The target was a Natterin-3-like protein from Chelicerata.

Target sequence: MSGIPPYGYQSVYPSAPSMYPSQGFVPPPTPGARMFRPVVEWRDASSGAVPVANPVIGGHDVNSEPLYIGSTEIDGDLVPGKVVQSHRCCYVAYAGREHSSRIYHVLVNPSNCELVWQHSSHGKVPTGAIQGGRTADGEPLYIGRHYHDGSLTVGKIHPSHGRLYISFGGEEVPYSEYEVLCCKHVPLM

Starting minibinder: MEKVYIITVNVKRDGRYRIYLFYVVVDDDDYSEEDIKRTVREYYEREPGVEGIKVSAEPLTRKR

Folding the sequences together gives this model.
């Protein structure tokens, strides 16, 4: 059932009729600023679906299956993690455990920005780091990855904890060194 | 001299958070980071039901 985006039908309370575009909600140009374009977008998806156009690959599973970058909500947090198409879900690390969700968001790069993985550590993120989520208290969570048991696995960088956390094999696994997804260059046309 | 900013917007609406990431190209020396943030905040605040907005702007290092 591919009619989920654009969306707004799933509001849990009445909302005013929306003039929002369902994806890529970006302000128009203004005097002094000639271009507003998405760096990345988060698209609604479910059950292993990944958008055909411009999905961002974050790594690979032990069997070489590509791992796409996803996010899902859990206990008030919005948490980045890995979409595993063969498992039909997104996995995120939270509270010591690996959690799965059949409903998630997928990161896409519709403007063809140059996204790079940069080394960092101890909760630090370089200039251009892509925010993938946030804690319930409002702390930004960034997108990171690290090898673990034959998989290049995507997870959350939690700055105040000084850690990347990945989910693997039912567990939340911490690393103090990691790569961070960053935007290095953007198209100027 | 053009400047590029990465803008991250956290919007709370209907009890849910959405994160928008976009870039803006500025070619006016007098158009500041604060002008960008104000313009962006005003754009998202227009819609009823917005419960909170946080806007951050970060200059992107250009290689010239």
């Amino acid at each position: 059932m591919s009619g989920i985006p654009p969306y707004g039908y799933q509001s849990v309370y009445p909302s005013a009729p929306s003039m929002y575009p369902s994806q890529g909600f970006v302000p128009p140009p203004t005097p002094g600023a000639r271009m507003f374009r998405p760096v990345v977008e988060w698209r609604d998806a479910s059950s292993g679906a990944v958008p055909v156009a411009n999905p961002v690959i974050g790594g690979h599973d032990v069997n070489s299956e590509p791992l796409y970058i996803g996010s899902t909500e859990i206990d008030g947090d919005l948490v980045p993690g890995k979409v595993v198409q063969s498992h039909r879900c997104c996995y995120v690390a939270y509270a010591g455990r690996e959690h799965s969700s059949r409903i998630y968001h997928v990161l896409v790069n519709p403007s063809n920005c140059e996204l790079v993985w940069q080394h960092s550590s101890h909760g630090k993120v370089p200039t251009g780091a892509i925010q993938g989520g946030r804690t319930a208290d409002g702390e930004p969570l960034y997108i990171g990855r690290h090898y673990h048991d034959g998989s290049l696995t995507v997870g959350k960088i939690h700055p105040s904890h000084g850690r990347l956390y990945i989910s693997f094999g039912g567990e939340e696994v911490p690393y103090s060194e990691y790569e961070v997804l960053c935007c290095k260059h953007v198209p100027l046309m | 001299m053009e400047k590029v900013y990465i803008i991250t917007v956290n919007v709370k609406r209907d009890g849910r958070y959405r994160i928008y990431l976009f870039y803006v190209v500025v070619d006016d020396d007098d158009y500041s980071e604060e002008d960008i943030k104000r313009t962006v905040r005003e754009y998202y605040e227009r819609e009823p039901g917005v419960e909170g907005i946080k806007v951050s702007a970060e200059p992107l290092t250009r290689k010239r």

All structures and effects on binding reported here came from computation rather than experiment.

## Variant 1

Isoleucine 19 to serine, phenylalanine 22 to leucine, valine 50 to alanine and proline 59 to valine were tested against the starting design, the first baseline. Verdict: a predicted loss. On the binder's second strand, Ile19 had packed against target Leu78, Gln131 and Gly133, a patch the small, polar serine probably could not fill. Leu22 kept target Val26 but lost Pro27 and Phe36. Positions 50 and 59 had hardly reached the target.

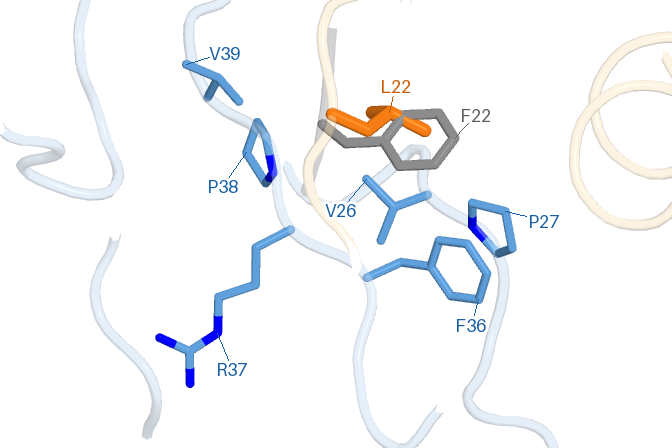
Phenylalanine 22 to leucine, old side chain gray and new orange, with target Val26, Pro27 and Phe36 in blue. Here and below, any dashes link polar atoms that lie close in one sampled model; the description keeps to bonds found in a majority of the models.

## Variant 2

Glutamate 2 to tryptophan, tyrosine 17 to methionine and aspartate 27 to serine, compared with the baseline, produced much looser predicted binding. The binder's first strand lost its salt bridge to target Arg34, while Ser27 kept a backbone bond to target Gly32. On the second strand, Met17 reached target Glu73, Asp77 and Leu78 but lost tyrosine's hydrogen bond to Arg134. An aromatic ring may suit that arginine's flat guanidinium group better.

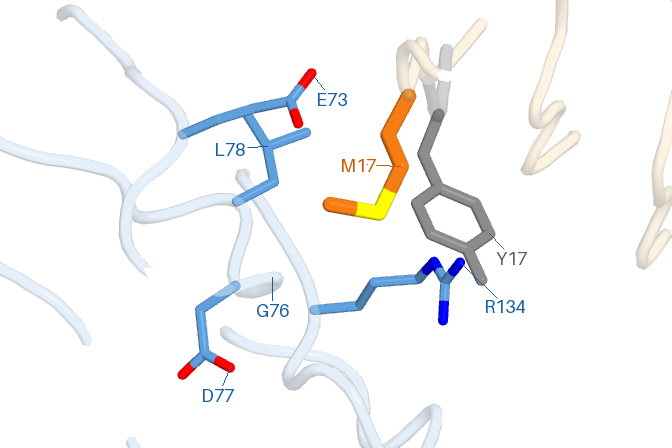
Tyrosine 17 to methionine, with target Glu73, Asp77, Leu78 and Arg134.

## Variant 3

Tyrosine 17 to tryptophan, phenylalanine 22 to tyrosine and tyrosine 44 to phenylalanine boosted predicted affinity. Trp17 packed on target Arg134 without a hydrogen bond, suggesting that the ring mattered more than the hydroxyl. Tyr22 added target Arg37 to its contacts, while helical Phe44 lost its hold on target Phe25. Binder Asn10 also gained a hydrogen bond to target Arg134, and binder Arg16 a salt bridge to target Glu73. No substitution could be credited alone, and all three entered the baseline.

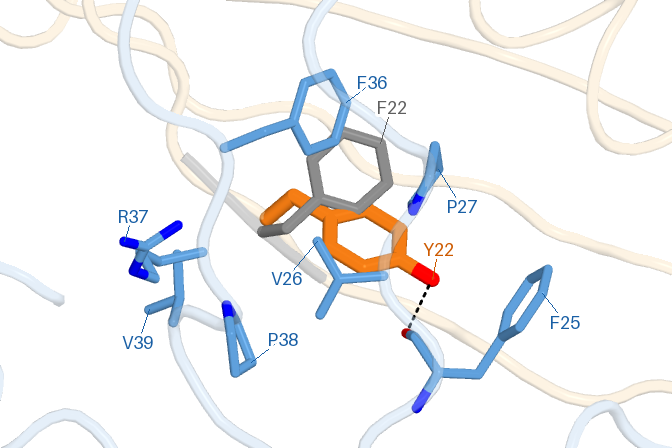
Phenylalanine 22 to tyrosine, with target Val26, Pro27, Phe36 and Arg37.

## Variant 4

Next came asparagine 10 to threonine, aspartate 14 to lysine and valine 24 to threonine. Verdict: predicted neutral, so the baseline stood. On the first strand, Thr10 gave up hydrogen bonds to target Gln131 and Arg134. Thr24, on the second, kept its packing on target Phe36 and added a possibly compensating bond to the Met35 backbone. Loop position 14 remained peripheral.

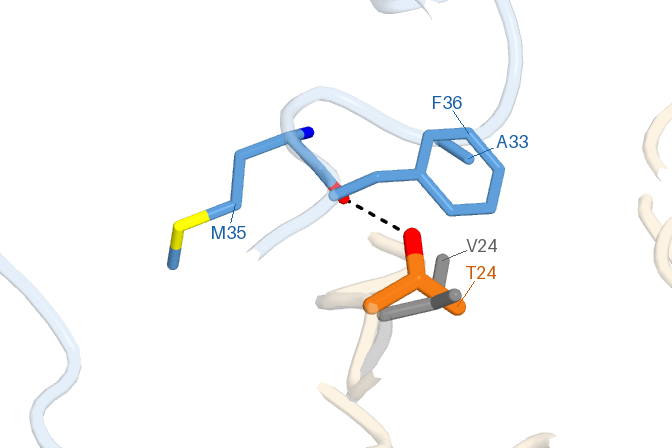
Valine 24 to threonine, with target Ala33, Met35 and Phe36.

## Variant 5

Arginine 13 to glutamine, tyrosine 20 to leucine, valine 24 to lysine and glutamate 47 to aspartate gave predicted binding equivalent to the baseline's. The longer Lys24 retained target Phe36 and hydrogen-bonded to Thr30. Binder positions 13 and 20 lost their packing on target Met19 and Pro21, apparently minor contacts, and loop position 47 stayed clear.

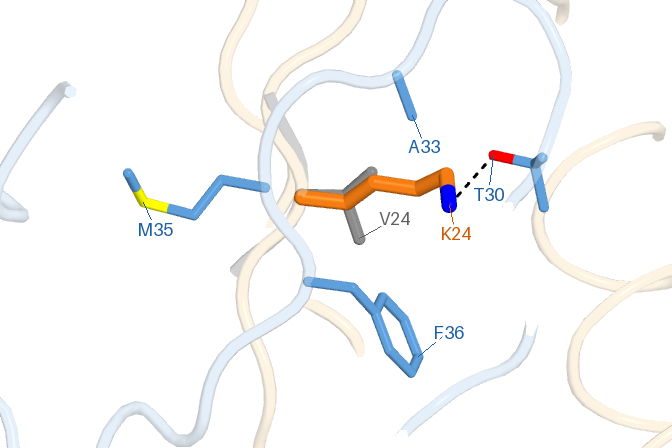
Valine 24 to lysine, with target Thr30, Ala33 and Phe36.

## Variant 6

Arginine 16 to glutamine, tyrosine 23 to methionine and tyrosine 43 to histidine compromised predicted affinity. Tyr23, on the second strand, had lain against target Met35, Arg37, Pro38, Val39, Cys113, Val186 and Pro187, also hydrogen-bonding to the Pro187 backbone. Methionine, lacking ring and hydroxyl, lost that bond and much of the packing, the likeliest cause. Gln16 lost the salt bridge to target Glu73, and helical His43 traded target Pro27 for Phe25.

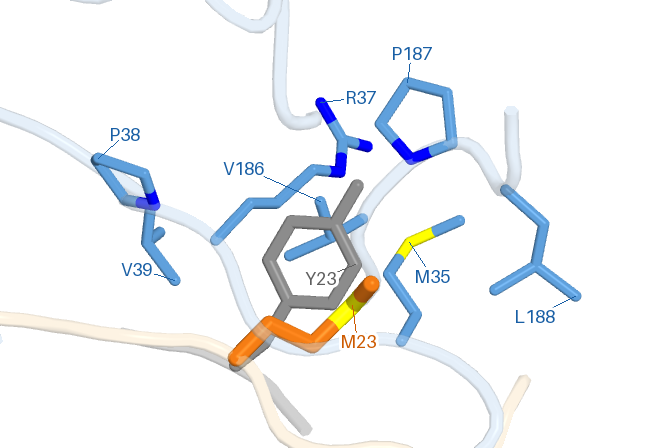
Tyrosine 23 to methionine, with target Met35, Arg37, Val186 and Pro187.

## Variant 7

Glutamate 2 to glycine, arginine 16 to proline, tyrosine 43 to glutamine and glutamate 47 to aspartate were tested together. Verdict: predicted neutral. The salt bridges to target Arg34 and Glu73 both vanished, and Gln43 largely left the target's prolines, while Asp47 gained a hydrogen bond to target Tyr20. Neither bridge seemed essential, which strengthened suspicion of Met17 and Met23 in the earlier losses.

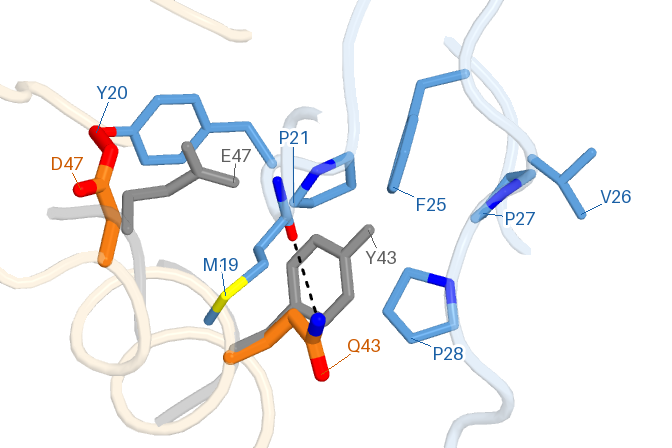
Tyrosine 43 to glutamine and glutamate 47 to aspartate, with target Tyr20, Pro27 and Pro28.

## Variant 8

Asparagine 10 to threonine, arginine 16 to lysine and lysine 63 to arginine left predicted binding level with the baseline. Thr10 again shed both hydrogen bonds, and Lys16 touched target Glu73 without a salt bridge. Such polar contacts may add little when water can replace them. Position 63, on the third strand, made no lasting contact.

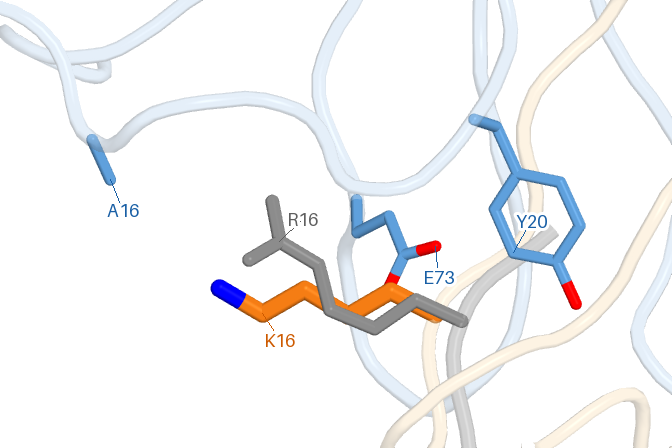
Arginine 16 to lysine, with target Ala16, Tyr20 and Glu73.

## Variant 9

Tyrosine 20 to valine, tyrosine 43 to valine and proline 48 to tyrosine spared predicted affinity. Binder Val20 shifted from target Pro21 to target Tyr20, and the new loop tyrosine took over Pro21. Val43 kept target Pro27 but lost Pro28. This proline-rich stretch appeared to accept several packing arrangements.

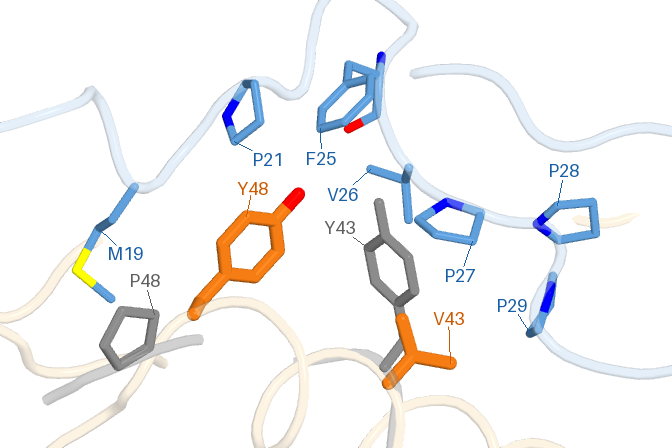
Tyrosine 43 to valine and proline 48 to tyrosine, with target Pro21, Pro27 and Pro28.

## Variant 10

This variant combined arginine 16 to lysine, leucine 21 to threonine, tyrosine 31 to valine and tyrosine 43 to phenylalanine. Verdict: a large predicted loss. The complex could not be modelled reliably, so no new contacts could explain it. In the baseline, second-strand Leu21 had packed on target Val39, Val40 and Ile130. Loop residue Tyr31 had covered target Thr30, Pro31 and Gly32 and hydrogen-bonded to Thr30, which valine's side chain cannot do.

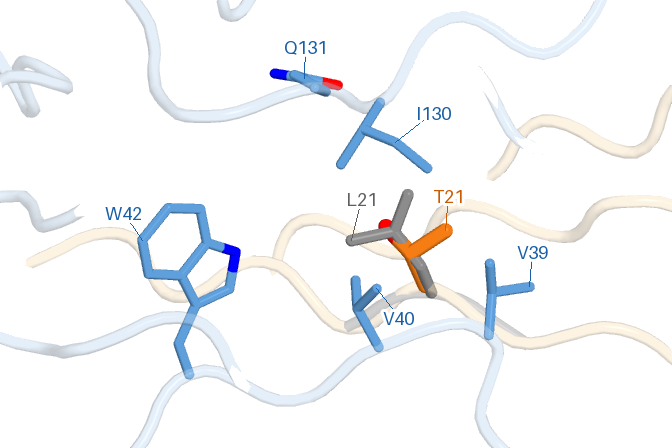
Leucine 21 to threonine, overlaid on the baseline's pose, with target Val39, Val40 and Ile130.

## Variant 11

Arginine 16 to lysine, tyrosine 20 to arginine and threonine 39 to aspartate produced predicted binding comparable to the baseline's. Lys16 only grazed target Glu73, Arg20 let go of target Pro21, and helical Asp39 moved from target Thr30 to Pro31. Binder position 20 again seemed to contribute little.

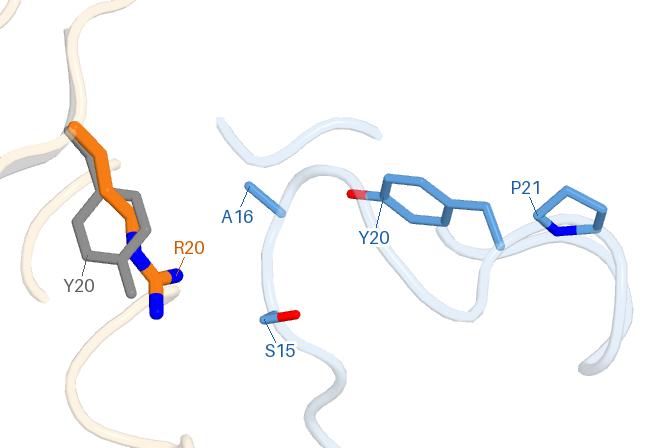
Tyrosine 20 to arginine, with target Ser15, Ala16, Tyr20 and Pro21.

## Variant 12

Arginine 16 to tyrosine, arginine 18 to asparagine, leucine 21 to phenylalanine and valine 25 to glutamate, all on the second strand, weakened predicted affinity. Tyr16 left target Glu73, and Asn18 lost a salt bridge to target Asp44 and a hydrogen bond to the Trp42 backbone. Glu25 lost backbone pairing with target Arg34 and Met35, perhaps because glutamate favors strands less than valine. Phe21 added target Trp42 and Gln131, but the extra packing did not rescue the variant.

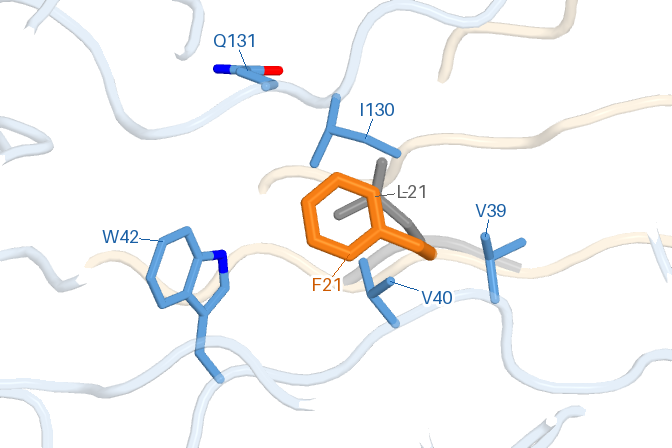
Leucine 21 to phenylalanine, with target Val39, Trp42, Ile130 and Gln131.

## Variant 13

Arginine 16 to threonine, tyrosine 22 to leucine, tyrosine 43 to asparagine and proline 59 to tyrosine came next. Verdict: predicted neutral. Leu22 abandoned target Val26, Pro27, Phe36 and Arg37 for target Tyr20, while binder Ile7 and Ile36 picked up Phe36. Asn43 bonded to the target's Val26 backbone, Thr16 still touched target Glu73, and Tyr59 stayed marginal. Tolerance of Leu22 here pointed to Ser19 as the likelier problem in variant 1.

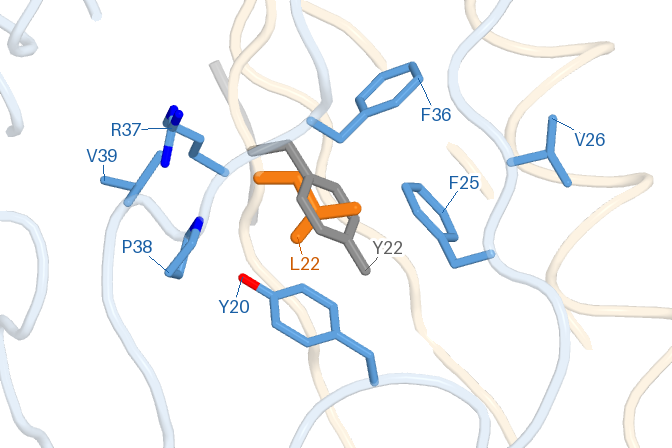
Tyrosine 22 to leucine, with target Tyr20, Val26, Phe36 and Arg37.

## Variant 14

Glutamate 2 to phenylalanine, aspartate 14 to asparagine, aspartate 28 to asparagine and threonine 39 to tyrosine matched the baseline in predicted binding. Tyr39 reached beyond target Thr30 to Pro28 and Phe36, and Phe2 exchanged its salt bridge for packing on target Leu188. The loop asparagines changed little. Binder Asp27 lost its backbone bond to target Gly32, so gains and losses may have cancelled.

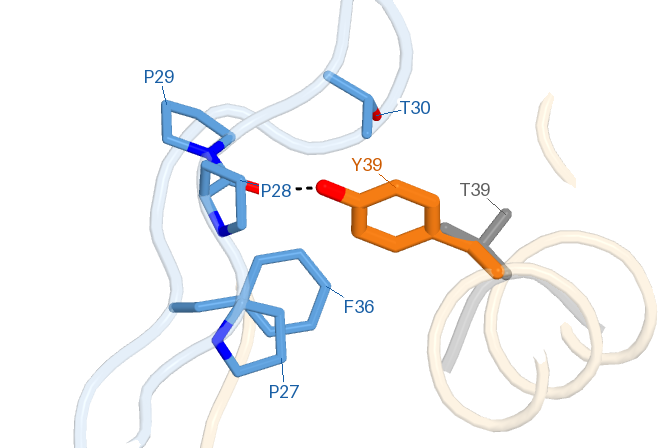
Threonine 39 to tyrosine, with target Pro28, Thr30 and Phe36.

## Variant 15

Arginine 16 to lysine, leucine 21 to threonine, isoleucine 53 to valine and arginine 62 to threonine preserved predicted affinity. Thr21 lost target Val40 and Ile130 but kept its packing and backbone bond with Val39. The other three made little or no contact. With Lys16 and Thr21 tolerated together, and position 43 generally permissive, Val31 became the main suspect in variant 10.

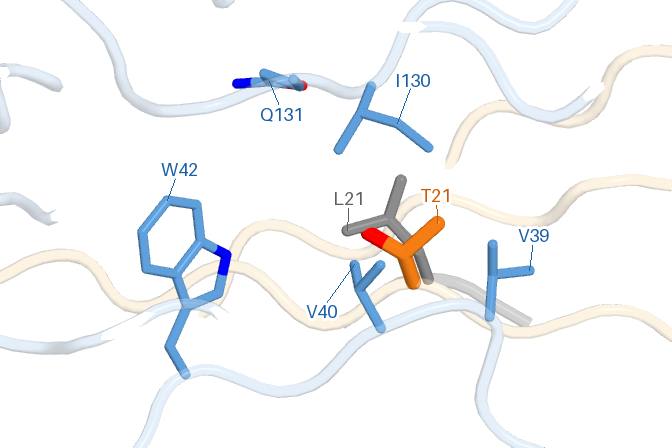
Leucine 21 to threonine, with target Val39, Val40 and Ile130.

## Variant 16

Leucine 21 to threonine, valine 24 to serine, threonine 39 to phenylalanine and threonine 61 to tyrosine were combined. Verdict: a predicted gain, and all four entered the baseline. Thr21 again held only target Val39. Ser24 traded packing on target Phe36 for a bond to the Met35 backbone, and Phe39 covered target Pro31 as well as Thr30. On the third strand, where Thr61 had made no lasting contact, tyrosine packed on target His185 and bonded to the Val186 backbone. That new foothold plausibly helped, although no variant isolated it.

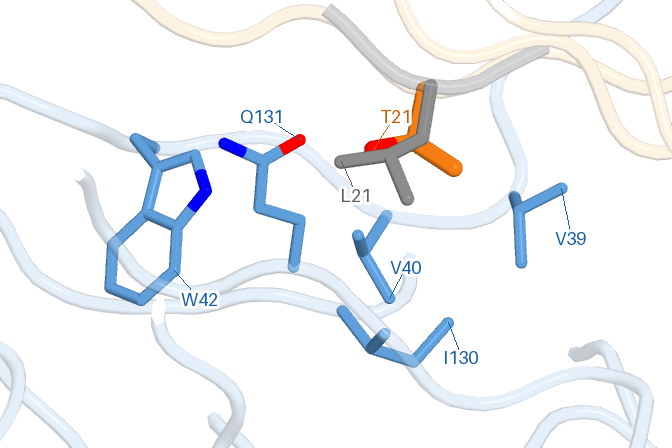
Leucine 21 to threonine, with target Val39, Ile130 and Gln131.

## What the predictions favored

The best design carried the substitutions of variants 3 and 16. It had a confidently modelled interface and was predicted to bind far better than the start.

Final minibinder: MEKVYIITVNVKRDGRWRIYTYYSVVDDDDYSEEDIKRFVREYFEREPGVEGIKVSAEPLYRKR

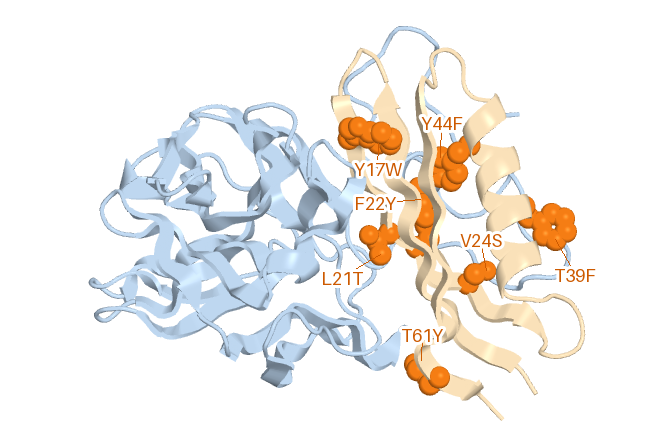
The final complex, target pale blue and binder pale orange, with changed side chains as orange spheres.

The predictions favored a binder strand pairing with target Arg34, Arg37 and Val39 through the backbone of binder positions 25, 23 and 21. Along it, they favored an aromatic at 17 against target Arg134, a hydrophobic side chain at 19 against target Leu78, and tyrosine at 23 reaching target Pro187. Aromatics at binder 31 and 39 suited target Thr30 and Pro31, and tyrosine at 61 suited target His185 and Val186.

Binder positions 2, 10, 16, 20, 24 and 43 tolerated change, and the salt bridges from 2 and 16 appeared dispensable. Because substitutions always came in groups, the cautions remained inferences: avoid removing the rings at binder 17, 23 and 31, making 19 small and polar, or placing a charge at 25.